User: Which surface of the ubiquitin-like domain-containing protein from Helotiales does this 69-residue minibinder cover?

Target: MSDNGSPDRSSPPVKDKPETLSIKVKDQNNQEMTFKIKYTTKLEKVMAAYCKAQEIDIGTRRFLFEGHRIQKDDTPQSLEMEDDDMIDVFVEQQGGTQ

Starting binder: SEEQEKEISKILDEIVDLGEDLNEEDMAKFAANIIYFIAKKKGLSAEEIIRLFKLMIEKLRAKKAAKQQ

A model of the two together, with the target as the first chain:
Amino acid sequence: MSDNGSPDRSSPPVKDKPETLSIKVKDQNNQEMTFKIKYTTKLEKVMAAYCKAQEIDIGTRRFLFEGHRIQKDDTPQSLEMEDDDMIDVFVEQQGGTQ
Amino acid sequence: SEEQEKEISKILDEIVDLGEDLNEEDMAKFAANIIYFIAKKKGLSAEEIIRLFKLMIEKLRAKKAAKQQ
Repeated sequence: MSDNGSPDRSSPPVKDKPETLSIKVKDQNNQEMTFKIKYTTKLEKVMAAYCKAQEIDIGTRRFLFEGHRIQKDDTPQSLEMEDDDMIDVFVEQQGGTQ
Repeated sequence: SEEQEKEISKILDEIVDLGEDLNEEDMAKFAANIIYFIAKKKGLSAEEIIRLFKLMIEKLRAKKAAKQQ
């Protein structure tokens, strides 16, 4: 029986590894902004651009991907993000925990 | 207004670094998404949108050309 007829050792089909992807940044008010960027782009730049366009201070917001805070050196590549992946934006805690 | 466009131009200057080194098609998508969002937020006229979109594309092309040369 031919159970080991898979020729997947040498050249798996590389379908679509484009140089760029679309990242969505969505806040609690269902406002969404889309960025077409390279997989090597630092997400810090995306967060800064979002804050500039929204006219808010970056220090007042948290940016999360899959529940984890985005770090300064993170990129779509390092986080293994895919096209149409979403960054969630939340207001930093205020009042009782300052 | 002229003052509003100057403020938007400063915002775009910080954002175009994000779109550095994109091909022409991706540049257009990047610029369209950014200008659309700003135009909706600021209530820009169609003429202002067209001007800012063209300006943003010129800035992106200039940055790409400078990196390759």

Advisor: It covers a strand and a neighboring helix. The binder's first helix lies along target Lys45, Val46, Ala49 and Lys52, while its second runs over the strand from Met33 to Lys36 and reaches Ala53, Gln54 and Glu55. The structures are models, so every effect on binding described here is computed rather than measured.

User: What does L22K do, in the loop between those binder helices?

Advisor: It is predicted to destabilize the complex severely. Leu22 only grazes target Thr20, Lys36 and Lys38, and with lysine there the model finds no reliable placement for the binder. A positive charge beside those target lysines may be repelled. The starting design remains the parent sequence, the best so far and the base for the next substitution.

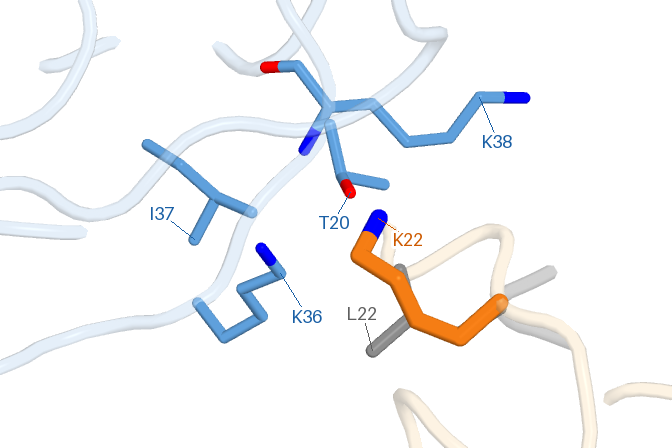
L22K, overlaid on the parent's pose near target Thr20, Lys36 and Lys38, with the old side chain gray, the new one orange and target residues blue. In every panel, a dashed line is a polar contact in that particular model; a bond that most other predictions lack is treated as absent in the text.

User: How about D26E, in the second helix?

Advisor: This design is a far poorer predicted binder and is dropped. Binder Asp26 hydrogen-bonds to target Thr20 and rests against Thr20 and Lys36. Glutamate, one carbon longer, forms a salt bridge with Lys36 but leaves Thr20, and binder Phe37 loses touch with target Ala53. The new charge pair apparently cannot replace the fit of the shorter side chain.

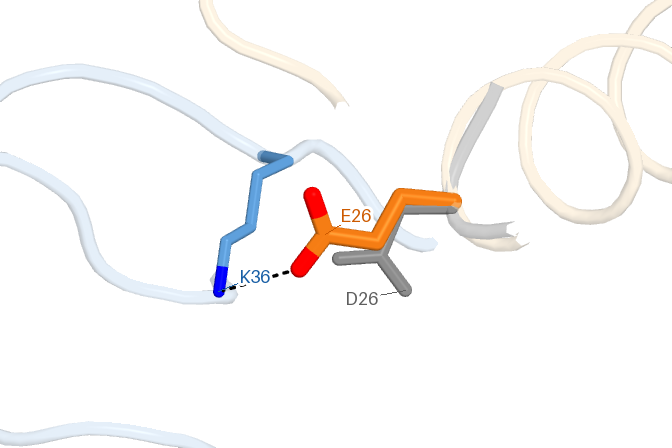
D26E beside target Lys36, with the old binder overlaid on the new pose.

User: And I11R, in the first helix?

Advisor: It is computed to be strongly unfavorable, so Ile11 stays. That isoleucine lies against target Lys52, whose long hydrocarbon stem can serve as a nonpolar surface. With arginine the binding arrangement becomes uncertain, plausibly because a positive group now sits beside a positive target residue.

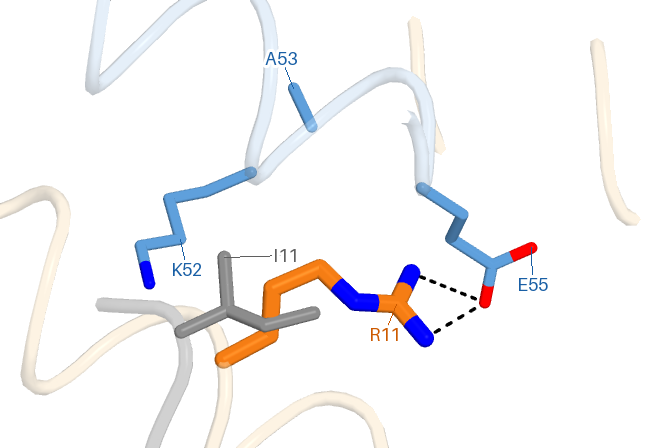
I11R with target Lys52, Ala53 and Glu55.

User: What happens with D26N and K42R together?

Advisor: The pair is predicted to be very harmful, and neither is kept. Binder Asn26 retains the hydrogen bond to target Thr20 and the contact with Lys36, though it packs less against Thr20. Binder Arg42 forms a salt bridge with target Glu55, just as Lys42 does. These small differences do not explain so large a loss, and this design cannot separate the substitutions.

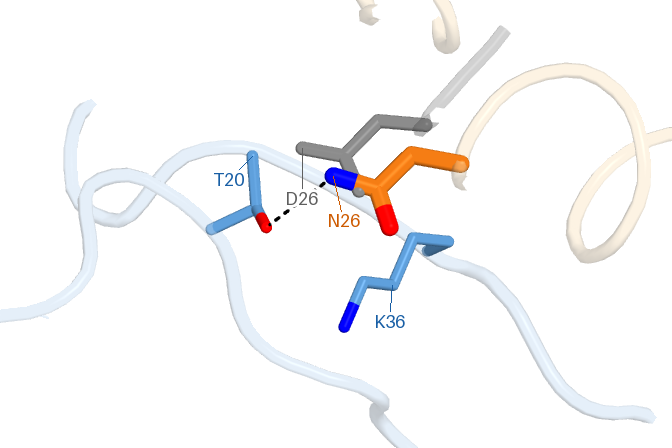
D26N with target Thr20 and Lys36.

User: What about D21E, in the binder's loop?

Advisor: The result is a much poorer predicted binder, and it is set aside. Asp21 makes a salt bridge with target Lys38, whereas the glutamate design has no dependable docked position. Since the charge is unchanged, the likely issue is reach or loop shape, which aspartate often supports by bonding to nearby backbone.

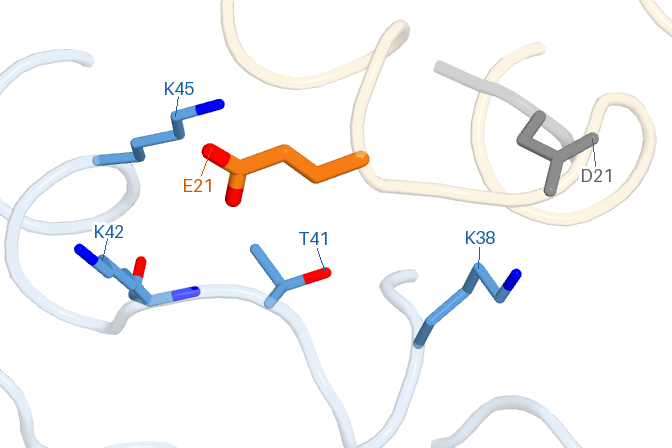
D21E overlaid on the parent's pose, near target Lys38, Thr41 and Lys45.

User: How does the first helix respond to E14L with L18M?

Advisor: Together they are predicted to destabilize the complex greatly, leaving the parent sequence unchanged. Binder Glu14 lies against target Lys52 and pairs with its charge, while Leu18 nestles among target Phe35, Ile37, Lys45 and Val46. The design removes that salt bridge and puts a longer, more flexible chain into the nonpolar patch. Either could matter, and the modeled complex is too uncertain to tell.

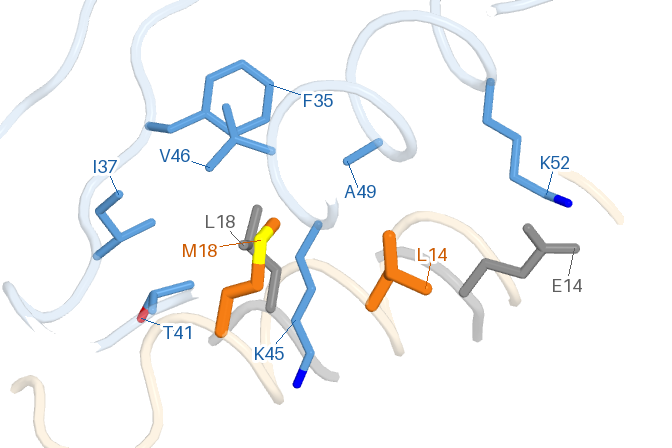
E14L and L18M with target Phe35, Ile37, Lys45, Val46 and Lys52.

User: And L18V alone?

Advisor: It gives a better predicted binder and becomes the parent sequence. Valine keeps the contacts with target Lys45 and Val46 but no longer reaches Phe35 or Ile37. Meanwhile, binder Ile15 gains contact with target Ala53, and binder Glu20 forms a salt bridge with target Lys45. The smaller side chain may let the whole helix settle more comfortably against the target.

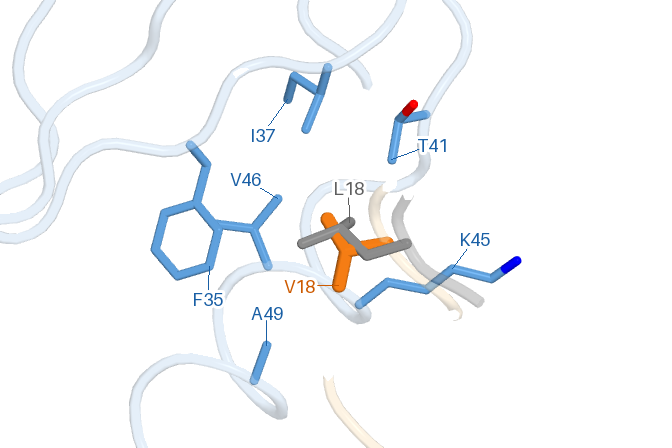
L18V with target Phe35, Ile37, Lys45 and Val46.

User: What comes of combining E14K and N33L?

Advisor: The combination is computed to be highly unfavorable and is discarded. In the parent sequence, Glu14 sits against target Lys52 and Asn33 against target Thr34, but this design yields no trustworthy complex. Lysine facing Lys52 could be repelled, and leucine may suit the polar threonine less well than asparagine does. Their separate effects are unknown.

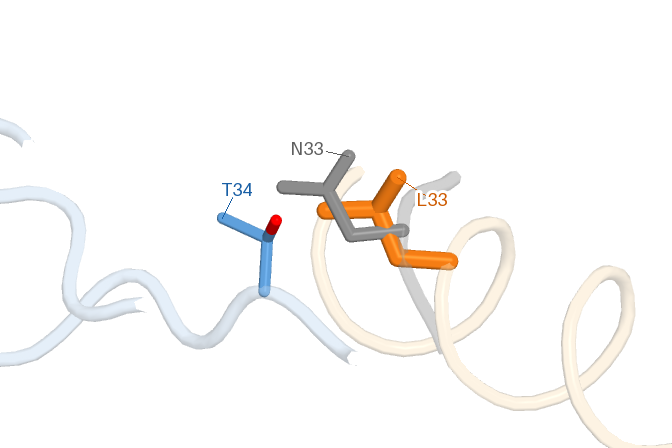
N33L beside target Thr34.

User: What about D17Y with D21L?

Advisor: These substitutions are predicted to be very harmful, so both aspartates stay. Binder Asp17 touches target Lys45 and forms a salt bridge with it, and Asp21 pairs with target Lys38. With tyrosine and leucine, the model cannot settle on where the binder sits. Losing negative charge opposite this lysine-rich edge is a reasonable explanation, though neither change is isolated.

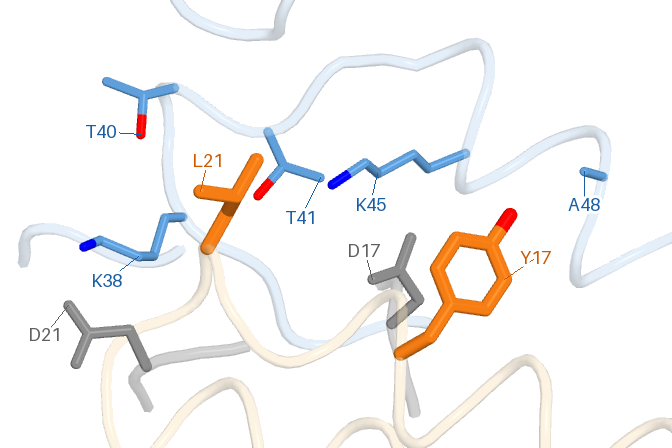
D17Y and D21L overlaid on the parent's pose, near target Lys38, Thr41 and Lys45.

User: How does D26L fare?

Advisor: It makes a poorer predicted binder and is not carried forward. Leucine still rests against target Thr20 and Lys36, but it cannot hydrogen-bond to the threonine. A new hydrogen bond from binder Lys41 to target Gln54 does not make up the difference. Glutamate at position 26 also loses the Thr20 bond, which suggests that this bond matters.

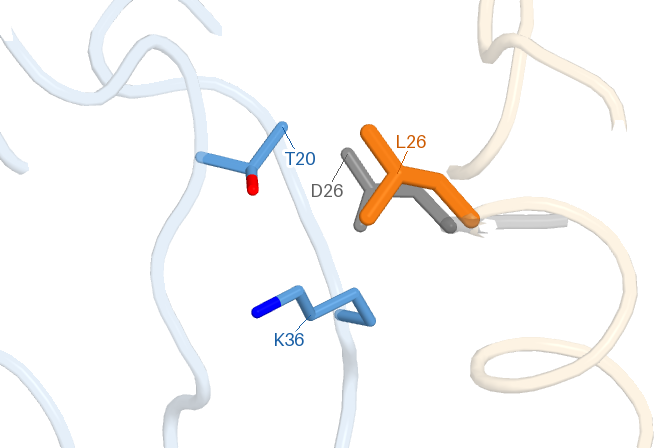
D26L with target Thr20 and Lys36.

User: What do K29V and M56F do together?

Advisor: They are predicted to stabilize the complex, and both join L18V in the parent sequence. Binder Lys29 touches target Lys36, bringing like charges close, and valine keeps the contact without the charge. Position 56, in the binder's third helix, has no consistent target contact as methionine or phenylalanine. Binder Ile15 also loses its contact with target Ala53. Relief of repulsion is a plausible cause of the gain, but Phe56 could contribute through the binder's own fold.

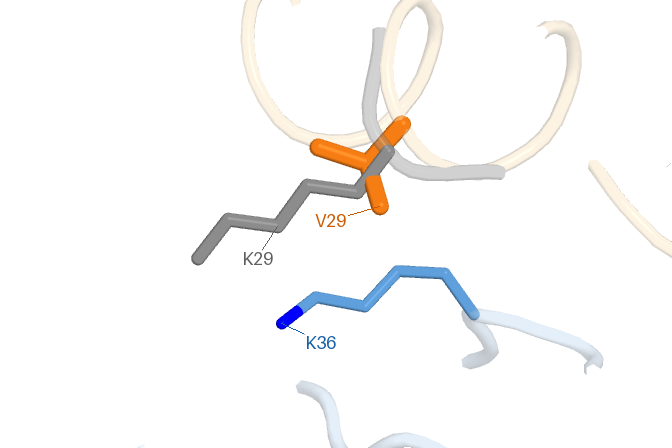
K29V beside target Lys36.

User: How about E7R with I38L?

Advisor: This pair is predicted to be harmless but brings no clear gain, so the parent sequence stands. Binder Glu7 lies near the like-charged target Glu55, and arginine turns that into a salt bridge. Binder Leu38 reaches target Ala53, whereas Ile38 has no lasting target contact, and binder Lys41 hydrogen-bonds to target Gln54. The contacts look better without explaining the flat outcome.

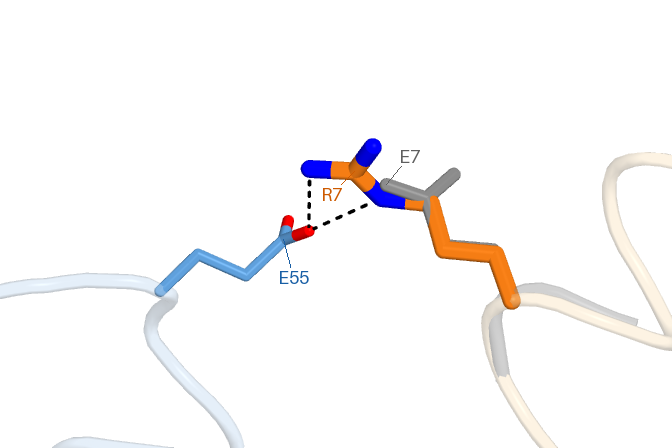
E7R beside target Glu55.

User: And E7R with E14T?

Advisor: Predicted binding is about the same, and neither substitution is adopted. This time binder Arg7 only brushes target Glu55, so its salt bridge seems unreliable. Binder Thr14 lies against target Lys52, as Glu14 does in the parent sequence. Position 14 therefore appears able to do without a negative charge, at least alongside Arg7.

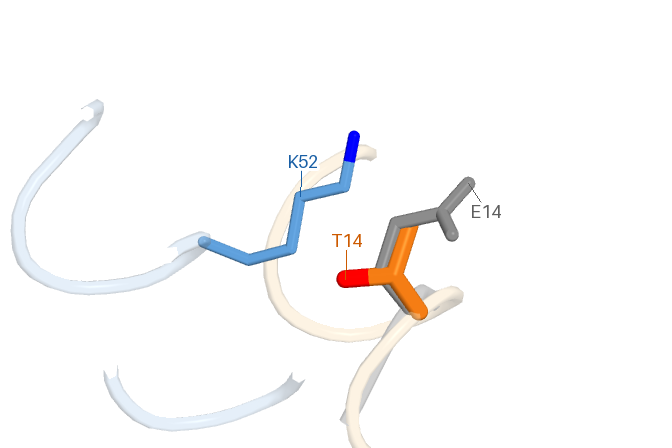
E14T beside target Lys52.

User: What is the effect of I15R, in the first helix?

Advisor: A large destabilization of the complex is predicted, and Ile15 is retained. Isoleucine covers target Ala49, whose small methyl group allows the helices to approach closely. The arginine design has no convincing bound arrangement. A long, charged side chain probably fits badly in this tight nonpolar space, especially with target Lys52 nearby.

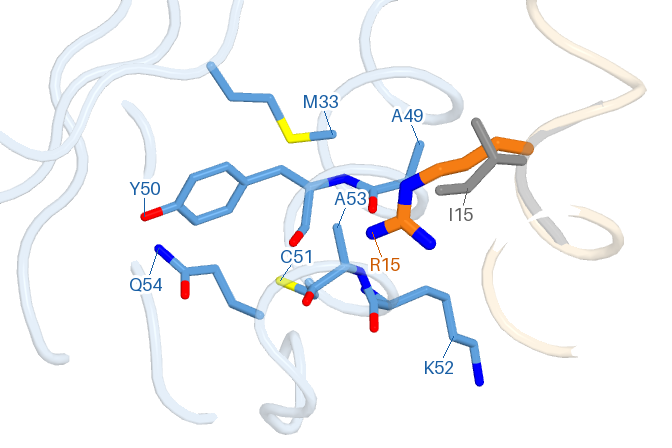
I15R overlaid on the parent's pose, near target Met33, Ala49, Lys52 and Ala53.

User: What about N33M and F37N, in the second helix?

Advisor: That design is a far poorer predicted binder and is left behind. Binder Met33 touches target Thr34 as Asn33 does. Binder Phe37 spreads across target Glu32, Met33, Ala53 and Gln54. Asparagine there still touches target Met33 and hydrogen-bonds to Gln54 and the Glu32 backbone, but covers less surface and misses Ala53. Losing the ring is the likelier cause, since exposed hydrogen bonds must compete with water, although N33M may share the blame.

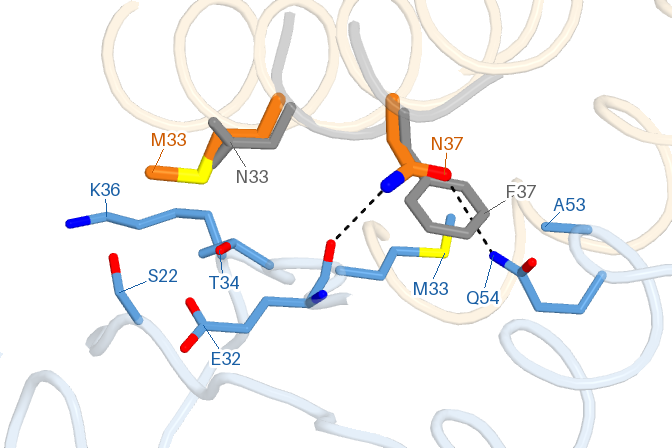
N33M and F37N with target Glu32, Met33, Thr34, Ala53 and Gln54.

User: How does D26N do by itself?

Advisor: It is computed to be neutral, and the parent sequence keeps Asp26. Asparagine preserves the hydrogen bond to target Thr20 and the packing against Thr20 and Lys36. Size and hydrogen bonding thus seem more important here than charge. This casts suspicion on K42R in the earlier pairing, though the parent sequence has changed since then.

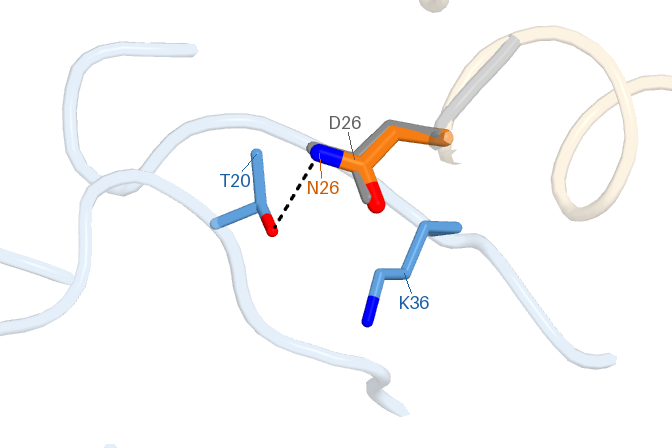
D26N with target Thr20 and Lys36.

User: Which design is best overall?

Advisor: The one carrying L18V, K29V and M56F, which is a far better predicted binder than the start and has a confidently modeled interface.

Final binder: SEEQEKEISKILDEIVDVGEDLNEEDMAVFAANIIYFIAKKKGLSAEEIIRLFKLFIEKLRAKKAAKQQ

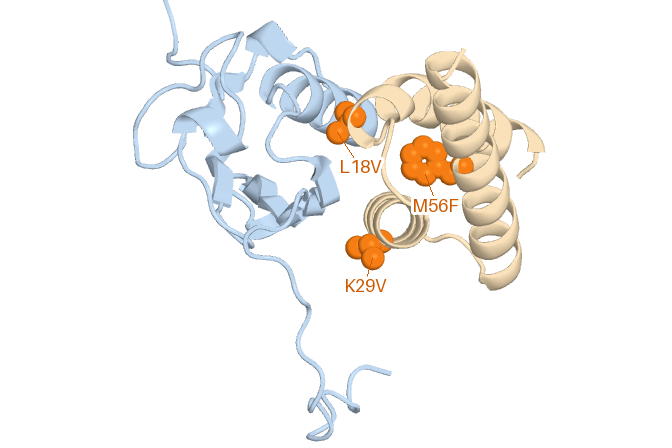
The final complex, with the target pale blue, the binder pale orange and the side chains that differ from the start as orange spheres.

User: What does this target want from a binder?

Advisor: The predictions favor nonpolar side chains along the target's helix: binder Ile11 against Lys52, Ile15 over Ala49, and a compact Val18 against Lys45 and Val46. On the binder's second helix, the best design lays Phe30 on target Lys36, Ile34 on target Met33 and Phe35, and the Phe37 ring between the target's strand and helix. Of these three, only Phe37 is varied, and only in a pair.

Around that core, the models prefer short polar side chains: binder Asp21 opposite target Lys38, and aspartate or asparagine at position 26 to bond with target Thr20. An uncharged Val29 appears to suit target Lys36, with credit possibly shared by Phe56, and binder Lys42 is best left paired with target Glu55.

The predictions argue against positive charges at binder positions 11, 15 and 22, all near target lysines, and against lengthening either Asp21 or Asp26 to glutamate. They also give little reason to trade a close fit for an extra salt bridge or hydrogen bond.